User: What is the target, and where does the binder sit on it?

Advisor: It is a DUF7716 domain-containing protein from Sorangium cellulosum. The site spans helix, strand and loop, mixing acidic and hydrophobic side chains with exposed arginines. The structures and binding effects described here are all computed, not measured.

User: The starting binder is a nanobody, numbered sequentially along its chain, as is the target.

Target: MAKLLDLITNIDQLDREDVICAKPEWHPDSEARVFRLTEDCRVPDEATSLGYKYFLEVDIIRQVLEEFRSRPDASINEKCERIIHYATYDA

Starting binder: QVQLQESGGGLVQAGGSLRLSCAASGSISGLLAMTWYRQAPGKQREWVATMNYRGTIKYASSVEGRFTLSRDNAKNTVYLQMNSLKPEDTAVYYCNLLSRHGDYWGQGTQVTVSS

Predicted complex (target, then binder):
Amino acid sequence: MAKLLDLITNIDQLDREDVICAKPEWHPDSEARVFRLTEDCRVPDEATSLGYKYFLEVDIIRQVLEEFRSRPDASINEKCERIIHYATYDA
Amino acid sequence: QVQLQESGGGLVQAGGSLRLSCAASGSISGLLAMTWYRQAPGKQREWVATMNYRGTIKYASSVEGRFTLSRDNAKNTVYLQMNSLKPEDTAVYYCNLLSRHGDYWGQGTQVTVSS
């Protein structure tokens, strides 16, 4: 069982074509998993049946994390909270 | 809320062309994809074509080479150009906008291809 924090820590090992889904309410310890979207860009039924909600695309997480290039000492928790904020508010 | 306006359906002879439009309005955030589906009487709804947020386009094998999906960047509008139409393309065509926050559908537009 992966945590959202762990997936974000290891984001560079994930395929840019994949997405992360996570069980709400979202926080760094939320249960999360990687999925490949269907041809029409939908979360597979297996994810929704297990309670996962669409969180963010792997490549979008990488783009948001670019903000931290100027802050190399930011903690993984701070990065994870920023990503959660983006997923919640699109900003 | 997102609202979708579909247009461009109609009656056309086999071998003809139609262009469907789907205009999206309202607050759009977290856009994932815009998709066309179709449903013929007595059949299950069928995926036709999708454009994702990066602009990548995929088509169902039954329409590839004949249908072209495109987007007007200024208007949040996608178009489905349907060429070389066949009677089996007869269906109600539905536009869908999928976002991280919602799954939005148009009312559908009828396409009828006569032999």
């Amino acid at each position: 069982m992966a945590k959202l924090l762990d997936l974000i820590t290891n984001i560079d090992q994930l395929d840019r074509e994949d997405v992360i889904c996570a069980k709400p309410e979202w926080h760094p310890d939320s249960e999360a998993r990687v999925f490949r979207l269907t041809e029409d860009c939908r979360v597979p039924d297996e994810a929704t049946s297990l309670g996962y909600k669409y969180f963010l695309e792997v490549d979008i997480i990488r783009q948001v994390l670019e903000e931290f290039r100027s802050r190399p000492d930011a903690s993984i928790n701070e990065k994870c909270e920023r990503i959660i904020h983006y997923a919640t508010y699109d900003a | 809320q997102v609202q979708l306006q579909e247009s461009g359906g109609g009656l056309v002879q086999a071998g003809g062309s139609l262009r469907l439009s789907c205009a999206a309005s309202g607050s759009i955030s977290g856009l994932l994809a815009m998709t066309w589906y179709r449903q013929a009487p007595g059949k299950q709804r069928e995926w036709v074509a999708t454009m994702n947020y990066r602009g990548t386009i995929k088509y169902a094998s039954s329409v590839e080479g004949r249908f072209t999906l495109s987007r007007d960047n200024a208007k949040n509008t996608v178009y489905l150009q349907m060429n070389s139409l066949k009677p089996e393309d007869t269906a109600v065509y539905y536009c869908n906008l999928l976002s991280r926050h919602g799954d939005y559908w148009g009312q559908g537009t009828q396409v009828t291809v006569s032999s």

In the first trial, does Ser29Gly+Leu32Phe favour or disfavour binding? In CDR1, Ser29 hydrogen-bonds to target Asp90, and Leu32 packs against target Tyr54.

Advisor: It is predicted to disfavour binding. Phe32 still meets target Tyr54, but glycine has no hydroxyl to offer Asp90. The lost bond or the bulkier ring could be responsible.

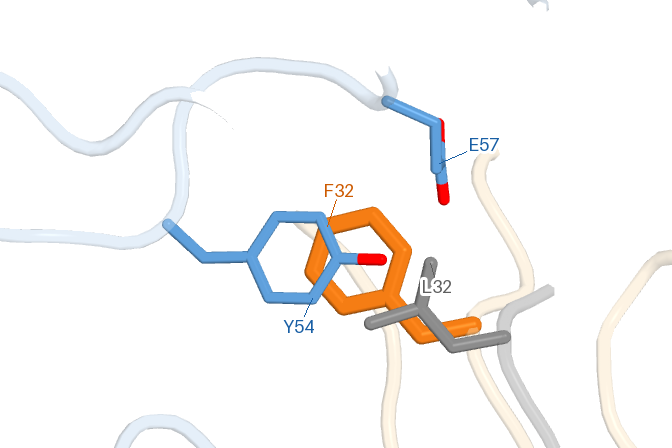
Leu32Phe near target Tyr54 and Glu57, with the old side chain gray, the new one orange and target residues blue. The close-ups each come from a single predicted structure, whose polar contacts are dashed; the discussion ignores those that don't recur across predictions.

User: What happens to affinity with Ser29Val+Leu98Tyr? Ser29 bonds to target Asp90, and CDR3's Leu98 lies against target Arg42.

Advisor: Predicted affinity falls. Val29 touches Asp90 without bonding, Tyr98 reaches target Cys41 and Arg42, and binder Tyr53 loses its bond to target Asp59. Losing the serine hydroxyl may matter, though neither edit is isolated.

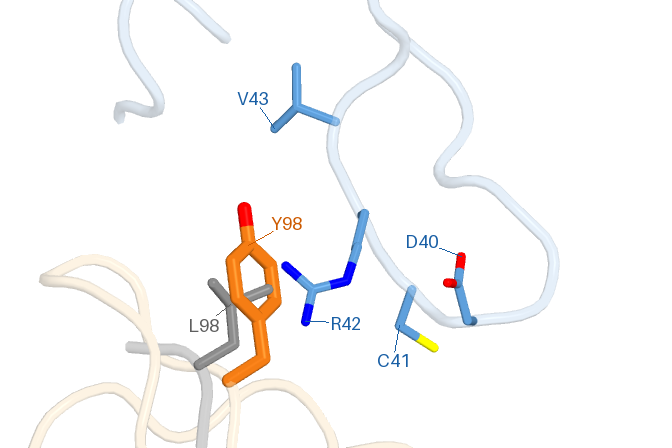
Leu98Tyr beside target Asp40, Cys41 and Arg42.

User: Any penalty from Arg54Tyr? This CDR2 arginine forms salt bridges with target Glu17 and Asp59, close to the like-charged Arg16.

Advisor: Yes, a predicted penalty. The new tyrosine hydrogen-bonds to Asp59, while binder Tyr53 stops doing so. The salt bridges probably outweigh any repulsion from Arg16.

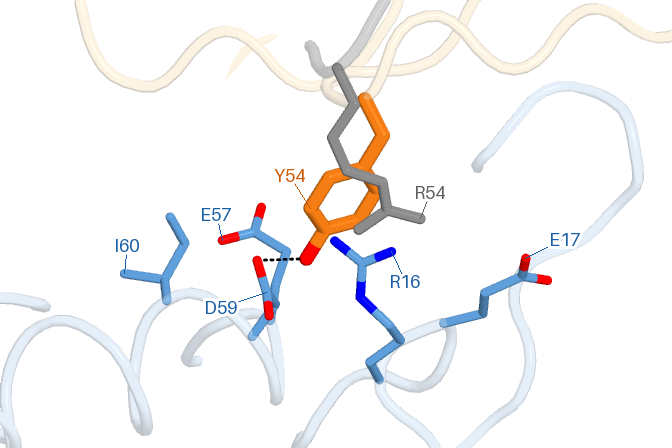
Arg54Tyr among target Arg16, Glu17 and Asp59.

User: Should I expect Thr50Gly to boost binding? Thr50, in CDR2, rests on target Asp40.

Advisor: No, expect a steep decline. Glycine makes no lasting contact, and binder Tyr53 loses its bond to target Asp59. Removing the side chain probably leaves a gap.

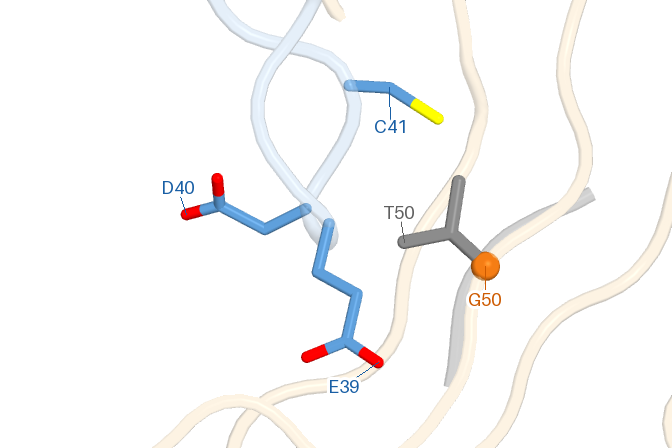
Thr50Gly beside target Glu39, Asp40 and Cys41.

User: Could Thr50Lys, replacing that same contact with target Asp40, strengthen binding?

Advisor: No, predicted binding is far weaker, and the complex cannot be modelled with confidence. Despite the nearby acids, lysine may be too long for a spot that suits compact threonine.

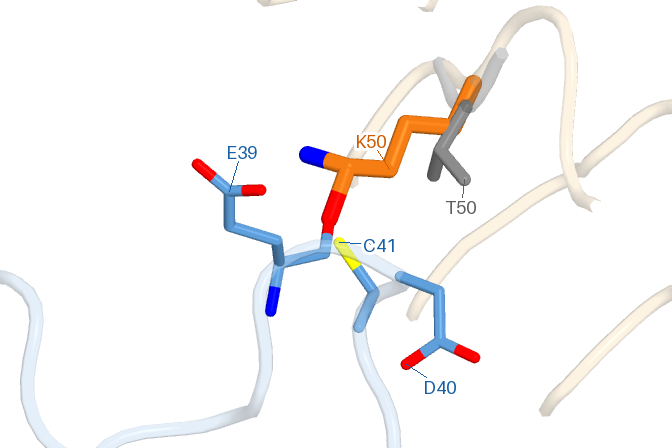
Thr50Lys beside target Glu39, Asp40 and Cys41.

User: How does Gly30Phe+Arg100Ser affect binding? CDR1's Gly30 grazes target Asp90. CDR3's Arg100 packs against target Tyr54 and Leu56 and pairs with Glu57 and Asp90.

Advisor: It strongly disfavours binding in the prediction. Phe30 lies on target Asp90 and Ala91, Ser100 only brushes Ala91, and binder Ser29 loses its hydrogen bond. Losing arginine's reach and charge is a plausible cause, but phenylalanine may contribute.

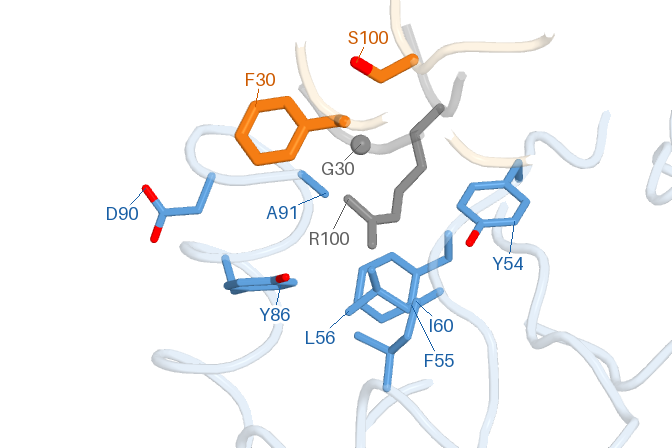
Gly30Phe+Arg100Ser near target Tyr54, Leu56, Asp90 and Ala91.

User: What does Tyr53Arg+His101Arg do to affinity? CDR2's Tyr53 lies against target Glu57 and Ile60 and hydrogen-bonds to Asp59. CDR3's His101 bonds to target Asp90.

Advisor: Predicted affinity rises, making this the best design so far. Arg53 keeps the packing and forms salt bridges with Glu57 and Asp59, while Arg101 pairs with Asp90. Binder Arg54 also takes over Arg100's link to Glu57. Positive charge seems to suit these acids, though neither edit can be credited alone.

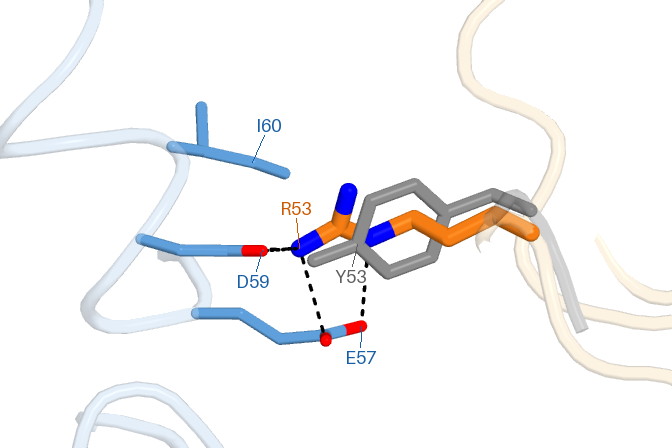
Tyr53Arg beside target Glu57, Asp59 and Ile60.

User: On that design, is there a cost to Asn96Lys+Arg100Ser? CDR3's Asn96 hydrogen-bonds to target Arg42, while Arg100 contacts target Tyr54, Leu56 and Asp90.

Advisor: Yes, a large predicted cost, with no reliable binding arrangement. Lysine might repel Arg42, and serine probably cannot span arginine's contacts.

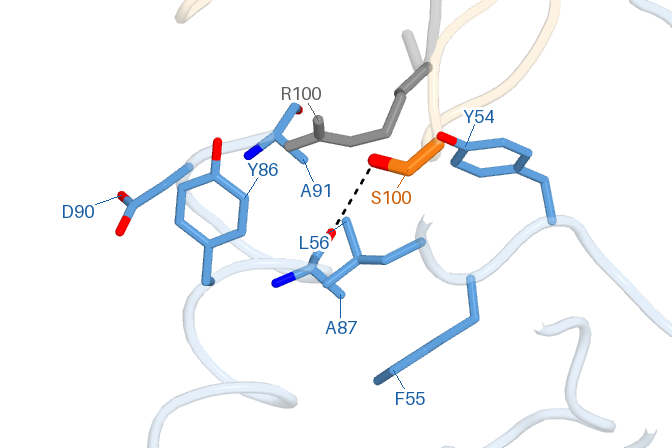
Arg100Ser near target Tyr54, Leu56 and Asp90.

User: Should I expect a boost from Leu32Ile? Leu32 sits against target Tyr54.

Advisor: Yes, a boost is predicted, and the edit is kept. Ile32 touches the same ring. Binder Arg101 gains hydrogen bonds to the backbone of target Ala87 and Thr88, and target Glu57 switches from binder Arg54 back to Arg100. The different branching may seat the loops better.

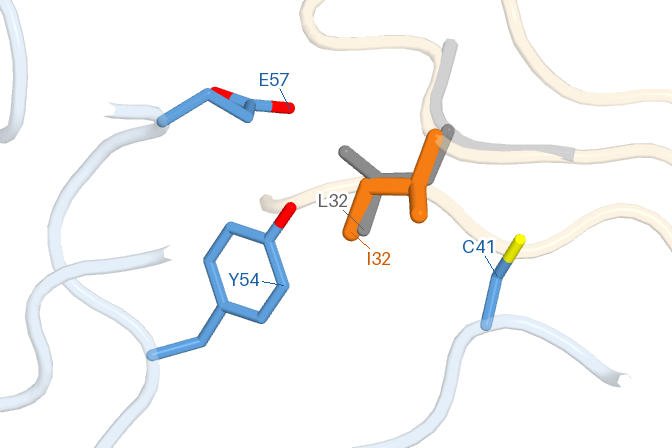
Leu32Ile near target Cys41, Tyr54 and Glu57.

User: Could Ala33Gly improve binding? Ala33, in CDR1, packs against target Cys41.

Advisor: Yes, predicted binding improves, giving the best design so far. Gly33 hardly meets Cys41. Binder Arg54 reclaims target Glu57 from Arg100, and now leans on Glu17 without a salt bridge. These contacts don't readily explain the gain; extra room or backbone freedom might.

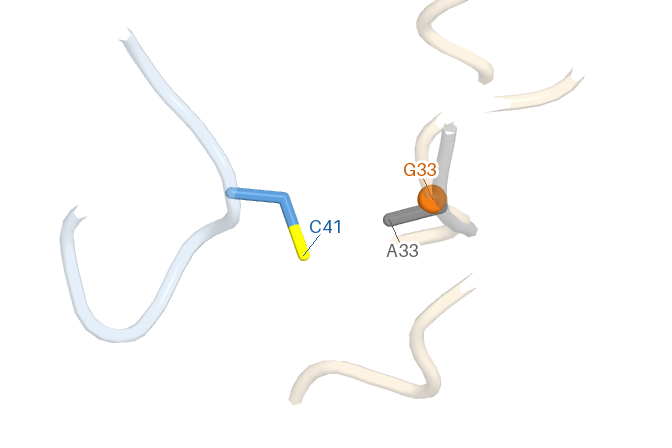
Ala33Gly beside target Cys41.

User: Does Ile32Thr favour or disfavour binding? Ile32 rests on target Tyr54.

Advisor: It heavily disfavours predicted binding. Thr32 still reaches the ring, but binder Trp47, Thr50 and Arg54 lose packing on target Asp40, Cys41 and Glu17, respectively. Threonine branches like isoleucine, so its smaller size and polarity are the likely trouble.

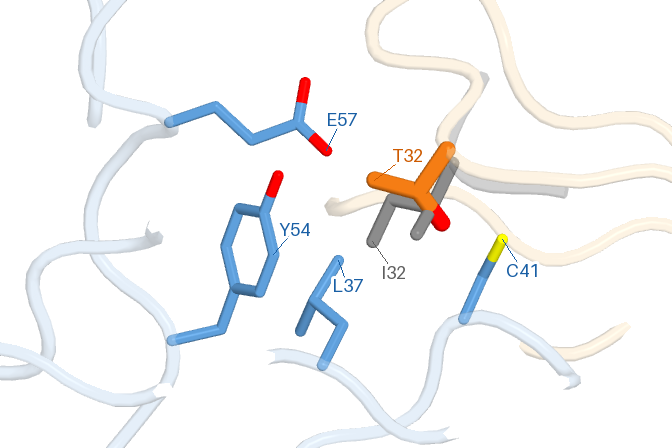
Ile32Thr near target Leu37, Cys41 and Tyr54.

User: What happens to affinity with Asp103Ser? CDR3's Asp103 forms a salt bridge with target Arg42.

Advisor: Predicted affinity falls sharply. Neutral serine scarcely reaches Arg42, suggesting that this charge pair is an important anchor.

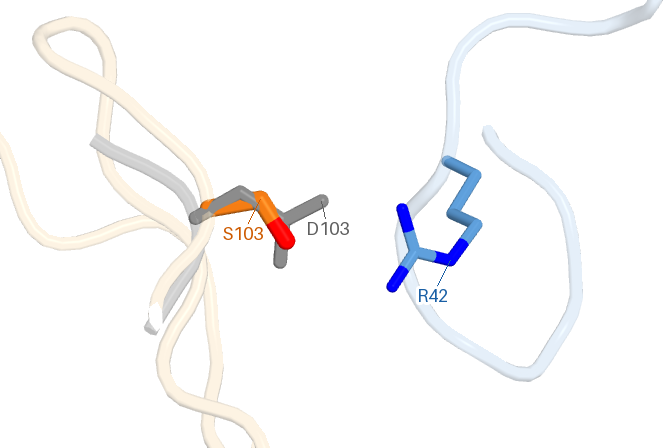
Asp103Ser beside target Arg42.

User: Any penalty from Arg100Gln? Arg100 lies along target Tyr54 and Leu56 and pairs with Asp90.

Advisor: Yes, a heavy predicted penalty. Gln100 keeps the Tyr54 contact and bonds to the backbone of target Phe55 and Ala87, but gives up Leu56 and the salt bridge. Binder Arg53 also loses target Glu57. Neutral hydrogen bonds apparently cannot replace arginine's charge and length.

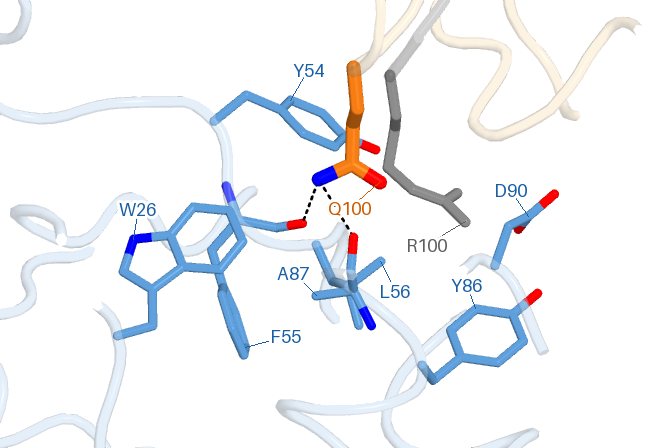
Arg100Gln among target Tyr54, Phe55, Leu56, Ala87 and Asp90.

User: Should I expect Gly33Ile+Asp103Met to help binding? Gly33 skims target Cys41, and Asp103 pairs with target Arg42.

Advisor: No, expect a large decline. Ile33 presses on Cys41, binder Ile32 leaves target Tyr54, and Met103 makes little contact with Arg42. The missing salt bridge could be enough, judging by Asp103Ser, so crowding at position 33 is only a possibility.

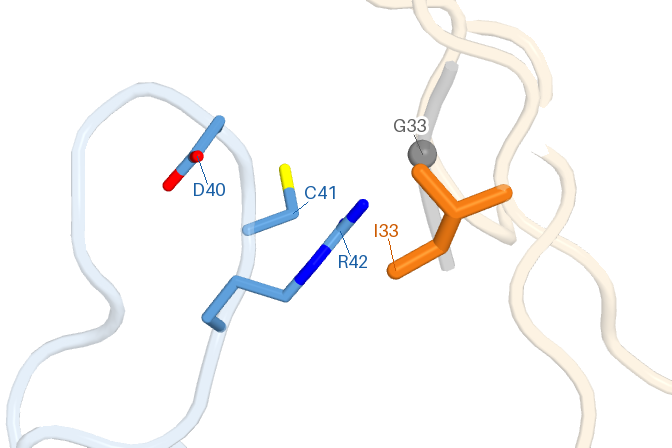
Gly33Ile beside target Asp40, Cys41 and Arg42.

User: Could Gly30Thr strengthen binding? Gly30 only brushes target Asp90.

Advisor: No, predicted binding stays about level, and the edit is not kept. Thr30 packs against Asp90 while binder Ser29 loses its bond there, so the effects may cancel.

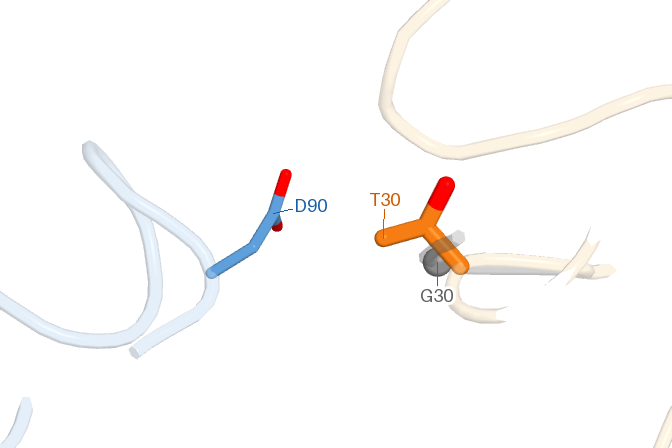
Gly30Thr beside target Asp90.

User: Is Arg100Asn favourable or unfavourable? Arg100 touches target Tyr54 and Leu56 and has its salt bridge to Asp90.

Advisor: It is predicted to disfavour binding. Asn100 retains only Tyr54, while binder Ile32 picks up target Cys41. Lost charge and reach again seem responsible, though the contacts don't clearly explain why glutamine fares worse.

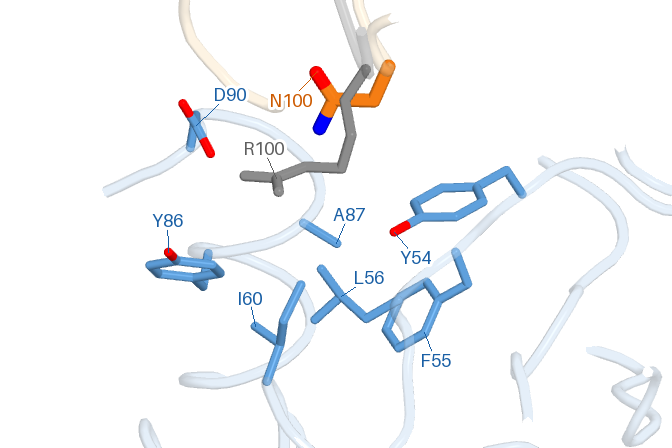
Arg100Asn near target Tyr54, Leu56 and Asp90.

User: What happens to affinity with Lys58Arg+Leu98Ile? CDR2's Lys58 lies against target Glu39, and Leu98 against target Arg42.

Advisor: Predicted affinity holds roughly steady, and the pair is not kept. Arg58 has only a glancing contact with Glu39, while Ile98 still packs on Arg42. Both swaps preserve the side chain's character, which may explain the tolerance.

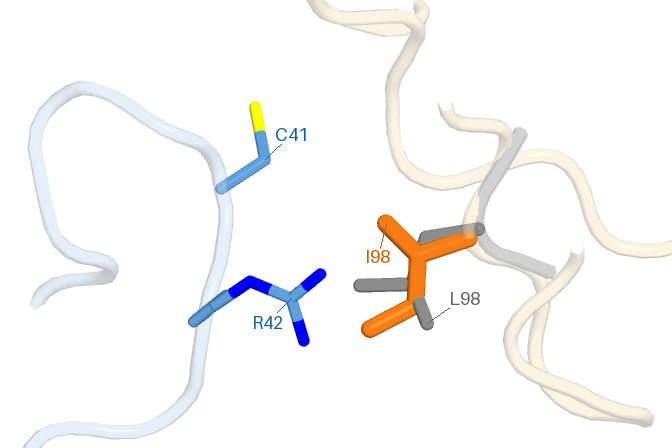
Leu98Ile beside target Cys41 and Arg42.

User: Which design is best overall?

Advisor: The one carrying Leu32Ile+Ala33Gly+Tyr53Arg+His101Arg. It is predicted to bind far better than the start, with a confidently modelled interface.

Final binder: QVQLQESGGGLVQAGGSLRLSCAASGSISGLIGMTWYRQAPGKQREWVATMNRRGTIKYASSVEGRFTLSRDNAKNTVYLQMNSLKPEDTAVYYCNLLSRRGDYWGQGTQVTVSS

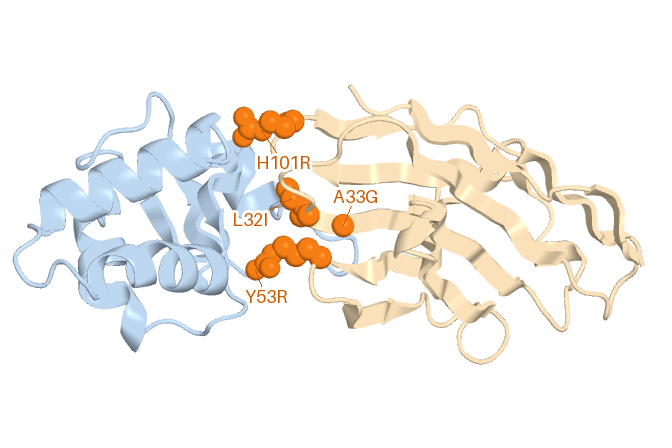
The whole final complex, with the target pale blue, the binder pale orange and side chains that differ from the start as orange spheres.

User: What does this target want from a binder?

Advisor: The predictions favour arginines facing its acids: binder Arg53 and Arg54 at target Glu57 and Asp59, and binder Arg100 and Arg101 at target Asp90, with Arg100 also lying along Tyr54 and Leu56. Target Arg42 calls for the opposite charge, supplied by binder Asp103 and supported by Asn96 and Leu98. Framework Tyr37 hydrogen-bonds to target Asp40 and Arg42, and framework Trp47 covers Glu39 and Asp40, though neither is varied.

Elsewhere, fit seems decisive. The predictions prefer hydrophobic isoleucine at binder position 32, glycine at 33 and compact threonine at 50, with serine's hydroxyl possibly useful at 29. They argue against neutralising binder positions 54, 100 or 103, putting a small polar residue at 32, or either removing the side chain at 50 or replacing it with lysine.